The target is a thiamine-binding protein domain-containing protein.

Target sequence: MIVEISFVPIGVGTSLSRYIAKVIKNIEKSGLKYQLTPMGTIIEGEWDEISNLIDYSHNLIFEMGIERIITNIKIDYRLDKKSSMQDKIDSVKMKMVEFDV

Starting binder sequence: GAESPLDVLRAIAEELTRSGAARSRASVTVDREAWRRVFDAILAADVHHVDLQVDVLKNGGPVRLYLYADVFNRADLERLLQ

Backbone model:
């Protein structure tokens, strides 16, 4: 499955990236395929793996002095086949050719 | 009861239906362990796209889970309520 995640630590002014950097270092250690984006992080994997990473990431951020986190999670899942980030991108690129003159 | 992931999801879907709001979100308070299991119930209902917001406190108890109704189509909600 593909999951897009945005962690929003509450009560911080300007140093949000420091908290996200700690989280991303941990996601790298998990070995799951991921992509950091300007608005969040996309992870490819199974829900048990991804949700454990999310829960652990909350604890990492709390340990840095944060009291409250709002986490936005968008899930793209299909029972009939496995999805990958690259396949979704390639599917769009293939359809873009239909609009070439 | 109200402790299973499917029961929590059903309560959310029923709240969305009762509110009558086409673009509202439903929210529940769940145990921190349970919030990850709510998705198991969504997968069993064959819902392909889910938008969640999780509000977590450092030393707080339960997690506030929000589901956005605009992500579910009507057929998916009807399946969850059956």
């Amino acid at each position: 499955m593909i999951v897009e995640i945005s962690f929003v630590p509450i009560g911080v002014g300007t140093s949000l990236s420091r908290y996200i950097a700690k989280v991303i270092k941990n996601i790298e250690k998990s070995g799951l395929k991921y992509q950091l984006t300007p608005m969040g992080t996309i992870i490819e994997g199974e829900w048990d793996e991804i949700s454990n990473l999310i829960d652990y990431s909350h604890n990492l951020i709390f340990e840095m002095g944060i009291e409250r986190i709002i986490t936005n999670i968008k899930i793209d899942y299909r029972l009939d086949k496995k999805s990958s980030m690259q396949d979704k991108i390639d599917s769009v690129k293939m359809k873009m050719v239909e609009f070439d003159v | 009861g109200a402790e299973s992931p499917l029961d929590v999801l059903r309560a959310i879907a029923e709240e969305l239906t009762r509110s009558g709001a086409a673009r509202s979100r439903a929210s529940v308070t769940v145990d921190r362990e349970a919030w990850r299991r709510v998705f198991d119930a969504i997968l069993a209902a064959d819902v392909h796209h889910v938008d969640l917001q999780v509000d977590v406190l450092k030393n707080g108890g339960p997690v506030r889970l929000y589901l956005y109704a605009d992500v579910f189509n009507r057929a998916d909600l009807e399946r969850l309520l059956q």

All structures and effects described here rest on a model's prediction of the interface, not on measurement.

The first design makes the swap V50→I in the starting binder, our initial baseline, and computed binding is essentially unchanged. Position 50 lies in the binder's second strand, where either residue forms a backbone hydrogen bond with target I75 and packs against it. The baseline keeps valine, since only improvements are carried forward.

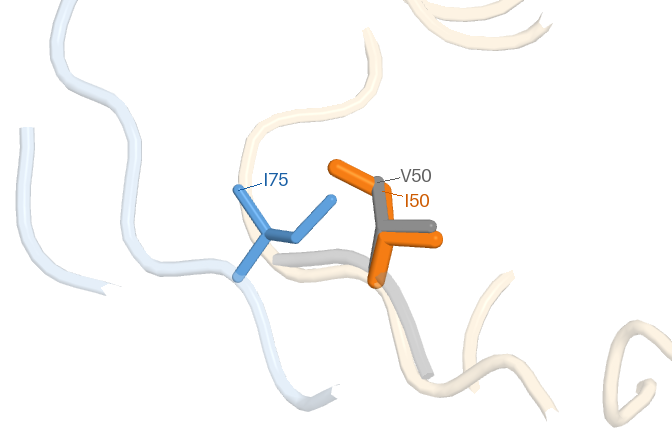
V50→I beside target I75, with the old side chain gray, the new one orange and the target blue. The close-ups each come from a single predicted structure, whose polar contacts are dashed; only those that persist from model to model count as bonds in the text.

With R32→N/L57→T, predicted affinity holds level. In the binder's second helix, R32 makes a salt bridge with target D55 and a hydrogen bond to target N59, and asparagine keeps neither, which suggests they are dispensable here. On the strand, threonine rests against target R68 as leucine does.

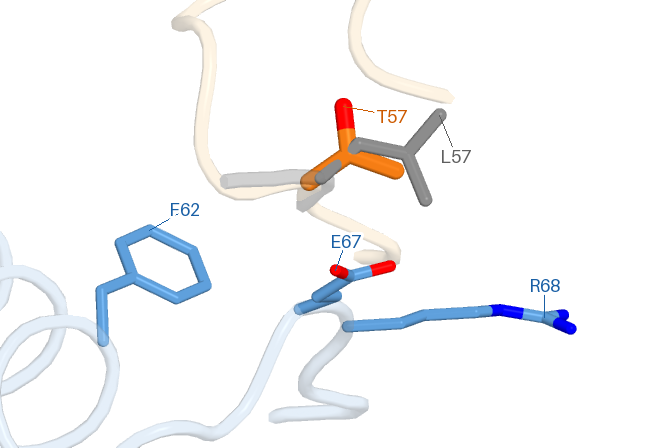
L57→T near target F62, E67 and R68.

The design H48→E/K58→R ties with the baseline in silico. Strand residue E48 gains a salt bridge to target R78, and R58, in the loop after the strand, gains one to target E67. Exposed charge pairs compete with water, which may be why they bring no net benefit here.

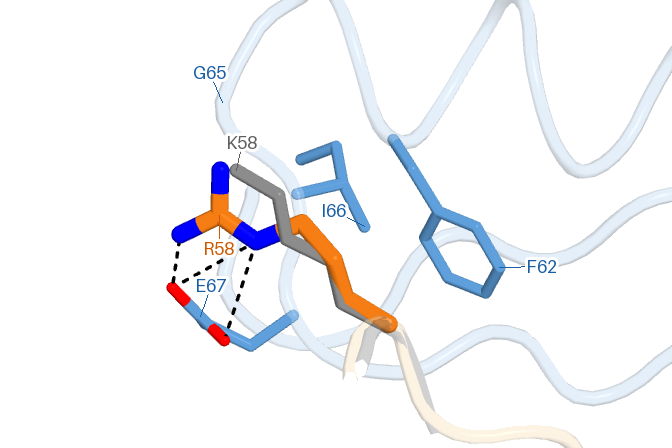
K58→R with target F62, G65, I66 and E67.

The swap F39→I is computed to be favorable and becomes the baseline. From the second helix, phenylalanine touches target M1, W47 and I75, whereas isoleucine touches only W47. Binder D46 also gains a hydrogen bond to the backbone of target L79. A smaller hydrophobic side chain may let the helix settle better, despite reaching fewer residues.

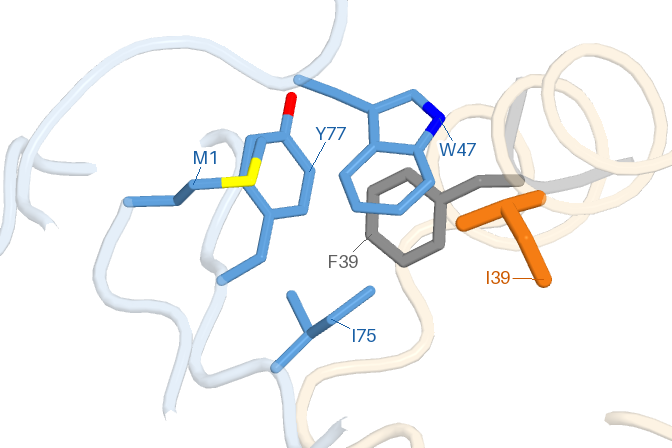
F39→I among target M1, W47, I75 and Y77.

R36→Y/V50→F leaves computed binding about where it is. On the helix, tyrosine stays against target S51 and trades arginine's hydrogen bond to target N52 for one to target D55. Phenylalanine keeps valine's contacts with target I75. The aromatic pair appears tolerated but is not retained.

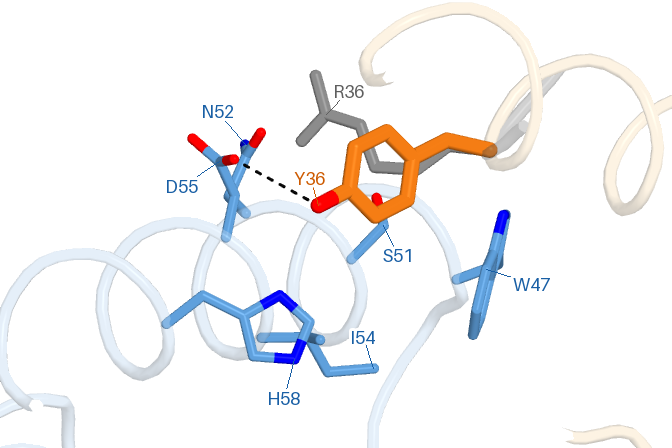
R36→Y facing target W47, S51, N52 and D55.

The swap H49→N is computed to be neutral. Histidine and asparagine both merely graze target I75 and D76 from the strand, so this polar exchange has little to gain or lose.

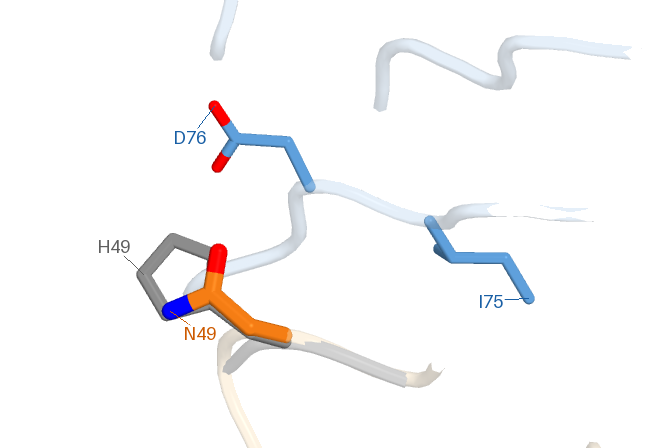
H49→N next to target I75 and D76.

After D51→S, predicted affinity stays much the same. The binder's aspartate lies against target K74, while the shorter serine hardly reaches it, so this strand contact probably contributes little.

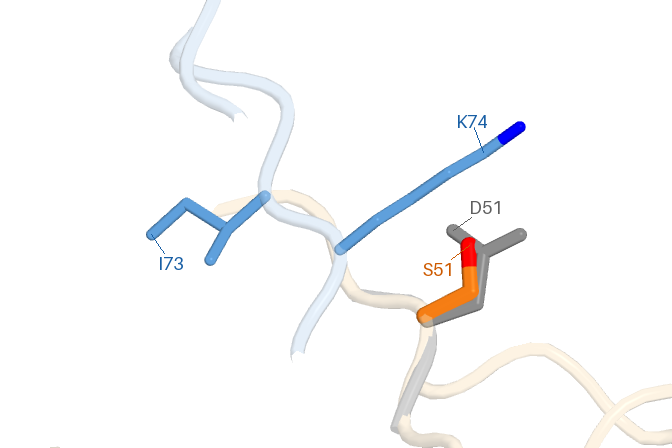
D51→S alongside target I73 and K74.

The design L43→M/H49→V/L57→T outperforms the baseline in silico, and all three swaps are kept. Helix residue 43 narrows its contacts from target M1, W47 and Y77 to W47 alone. V49 packs against target I75, which histidine only brushes, and T57 preserves the contact with target R68. Valine and threonine are β-branched and suit strands, a plausible advantage, although no swap can be credited individually.

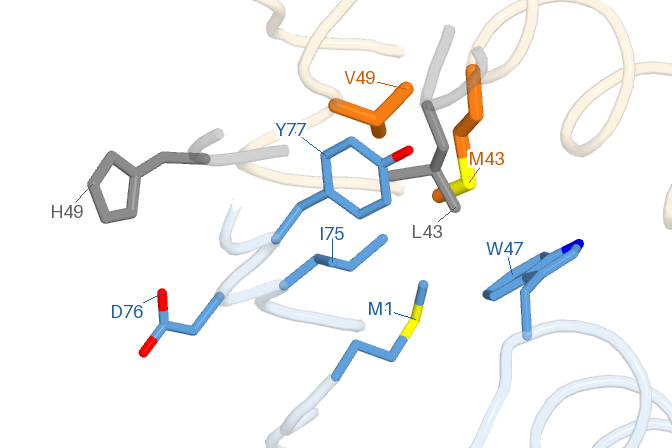
L43→M/H49→V with target M1, W47, I75, D76 and Y77.

With V50→I/K58→R, computed binding goes up, and the pair joins the baseline. I50 maintains the backbone bond to target I75. R58 retains lysine's contacts with target F62 and E67 and adds a salt bridge to E67. That bridge may help, but both swaps appear in earlier neutral designs, so the gain seems to depend on their combination or on the surrounding sequence.

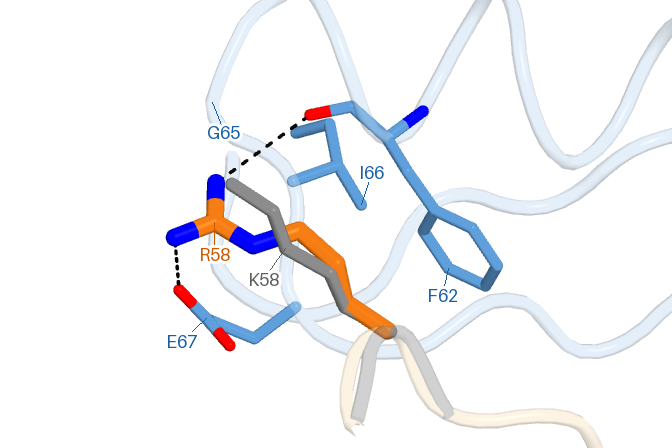
K58→R beside target F62 and E67.

S27→V/D46→R/H48→R makes no appreciable difference to predicted affinity. Position 27, in the binder's first strand, has no lasting target contact either way. Loop residue R46 only skims target L79, and R48 gives up histidine's packing against target Y77 and L79. Binder F72 picks up a contact with L79, perhaps compensating.

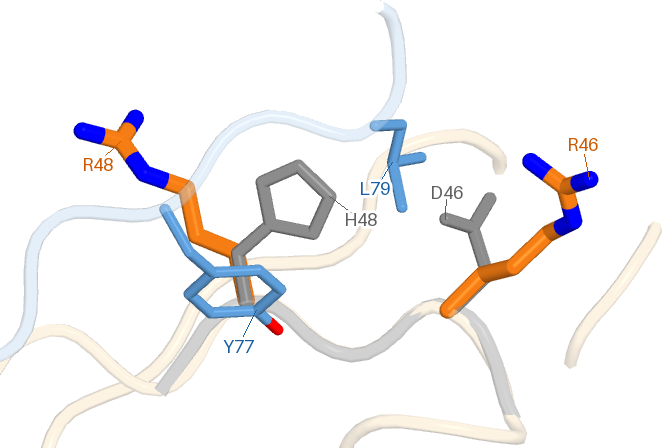
D46→R/H48→R near target Y77 and L79.

For W35→Q/V54→W/T57→V, predicted affinity falls sharply. Helix residue W35 packs against target W47 and I54 and hydrogen-bonds to target D55, while glutamine holds none of these contacts. V57 also loses touch with target R68. The new tryptophan on the strand reaches target I54, H58 and I73, but apparently cannot offset the losses, and its bulk may itself be a problem.

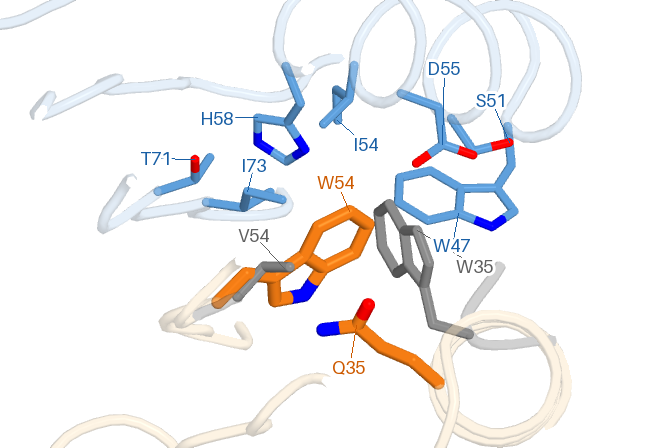
W35→Q/V54→W among target W47, I54, D55, H58 and I73.

The design M43→L/Q53→V/V54→S is computed to be strongly unfavorable. Leucine still meets target W47, but V53 forfeits glutamine's packing against target I70 and its hydrogen bond to target N72. S54 keeps the backbone bond to target T71, yet puts a small polar group in largely hydrophobic surroundings. Either strand swap could account for the drop.

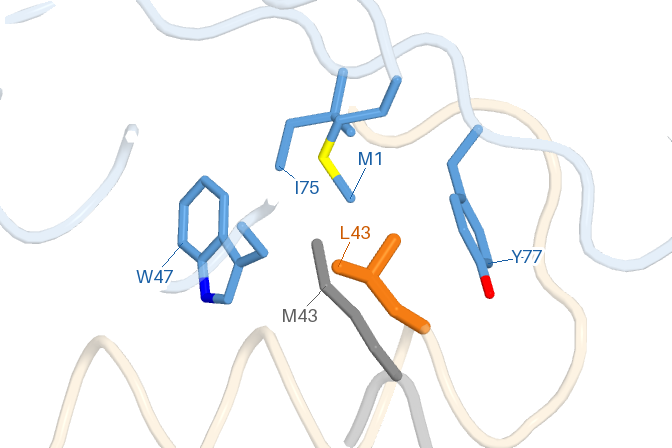
M43→L with target M1, W47, I75 and Y77.

With T57→D alone, computed binding goes down steeply. Threonine leans on target R68, whereas aspartate makes little contact and forms no salt bridge with it. Since leucine also serves here, the likely trouble is negative charge near target E67, together with aspartate's poor fit to strands.

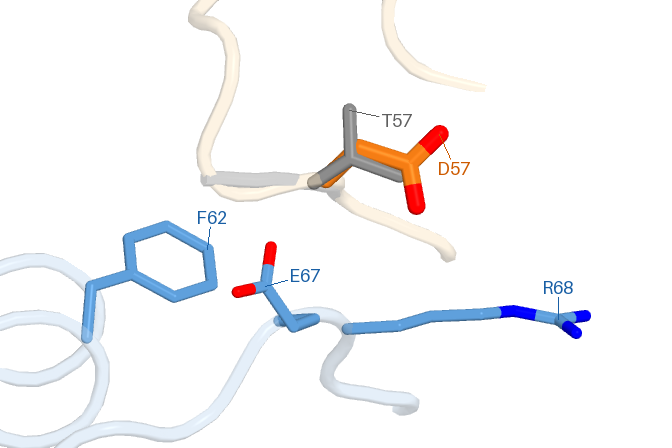
T57→D beside target F62, E67 and R68.

D51→N/R58→L underperforms in silico by a wide margin. Binder position 51 is peripheral before and after. Leucine preserves the packing and backbone bond at position 58 but cannot form the salt bridge to target E67. Given the earlier tolerance of serine at 51, the lost positive charge is the likelier cause.

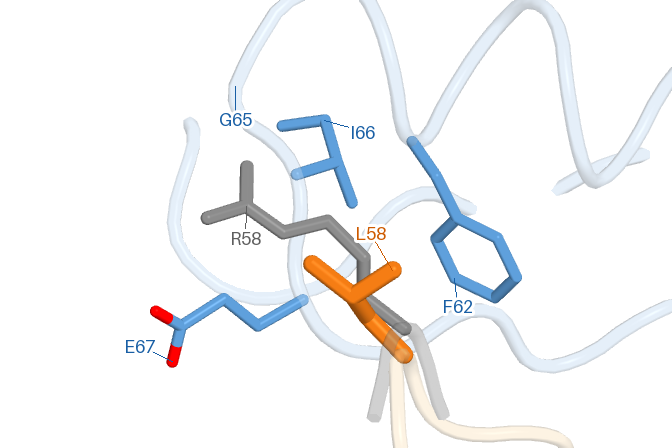
R58→L near target F62, G65, I66 and E67.

The design W35→I/V56→I/R58→I brings a large fall in predicted affinity. I56 reproduces valine's contacts with target H58, F62 and I69. However, I35 loses tryptophan's hold on the target helix, and I58 lacks the salt bridge to target E67. Both losses echo earlier unfavorable designs, though their shares cannot be separated.

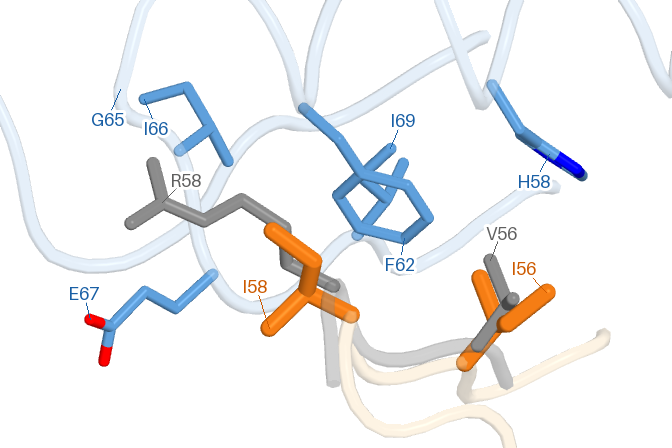
V56→I/R58→I with target H58, F62, E67 and I69.

H48→R/L52→A/V54→L is computed to be unfavorable. Alanine keeps the backbone bond to target I73 but removes leucine's packing against target W47 and I73, and R48 loosens the contact with target Y77 and L79. L54 newly touches I73, which may not make up for the hydrophobic bulk missing at binder position 52.

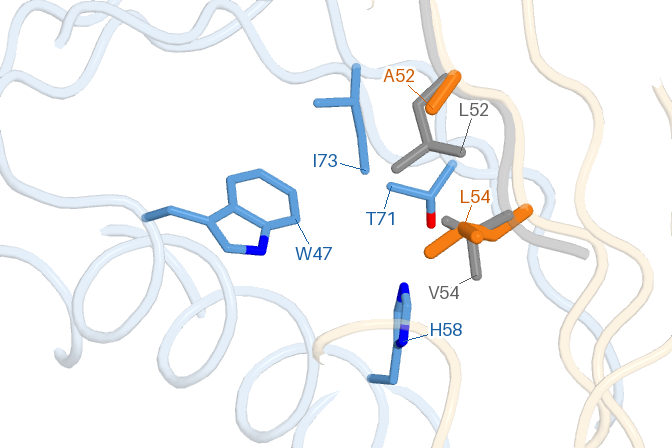
L52→A/V54→L among target W47, H58, T71 and I73.

With R32→M/V54→I/D55→A, computed binding goes down markedly. Methionine drops the polar links to target D55 and N59, while I54 adds packing against target H58, T71 and I73. Target R68 loses both its salt bridge with binder D55 and its contact with binder T57. Because an earlier design gives up R32 without penalty, the losses around R68 are the stronger suspect, though no swap is isolated.

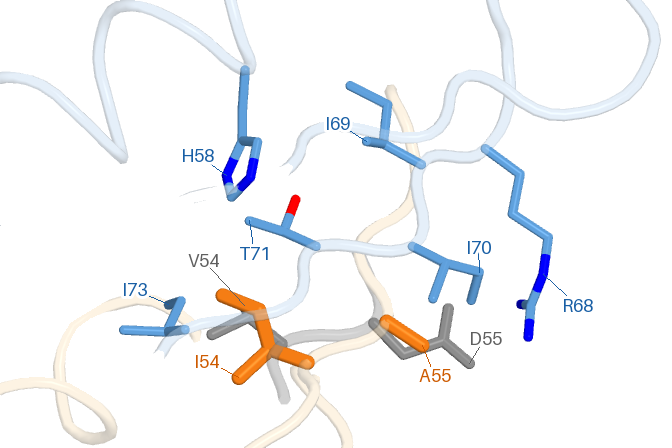
V54→I/D55→A near target H58, R68, T71 and I73.

The best design overall carries F39→I/L43→M/H49→V/V50→I/L57→T/K58→R. It far outperforms the starting binder in silico, and its interface is predicted with confidence.

Final binder sequence: GAESPLDVLRAIAEELTRSGAARSRASVTVDREAWRRVIDAIMAADVHVIDLQVDVTRNGGPVRLYLYADVFNRADLERLLQ

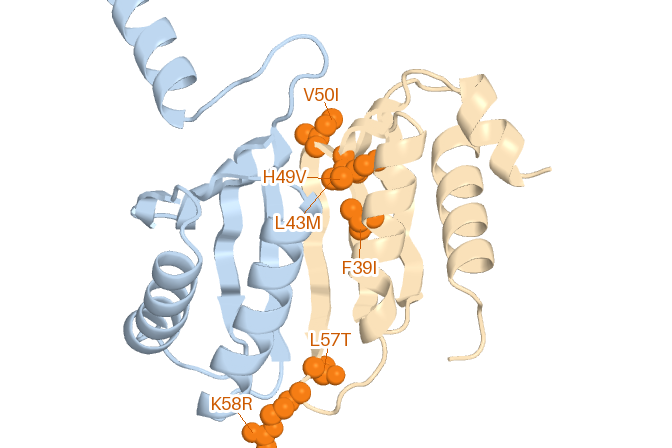
The final complex, with the target pale blue, the binder pale orange and side chains that differ from the start as orange spheres.

The predictions favor a binder that pairs a strand with the target's backbone from E67 to Y77 and lays a helix against target W47. On that helix they favor tryptophan at 35, reaching target W47, I54 and D55, with aliphatic side chains nearby: isoleucine rather than phenylalanine at 39 and, less certainly, methionine at 43.

Along the binder's strand, the favored pattern is hydrophobic at 49, 50, 52, 54 and 56, with glutamine at 53 for target N72. It ends with aspartate at 55 for target R68, an uncharged residue such as threonine at 57, and arginine at 58 for target E67. Binder positions 32, 36, 48 and 51 appear more forgiving.

The clearest thing to avoid is aspartate at binder position 57. Designs that strip out W35, L52, Q53, D55 or R58 from the binder also lose predicted affinity, as does every design that replaces V54, but these warnings come from combined swaps and are less certain for any one position.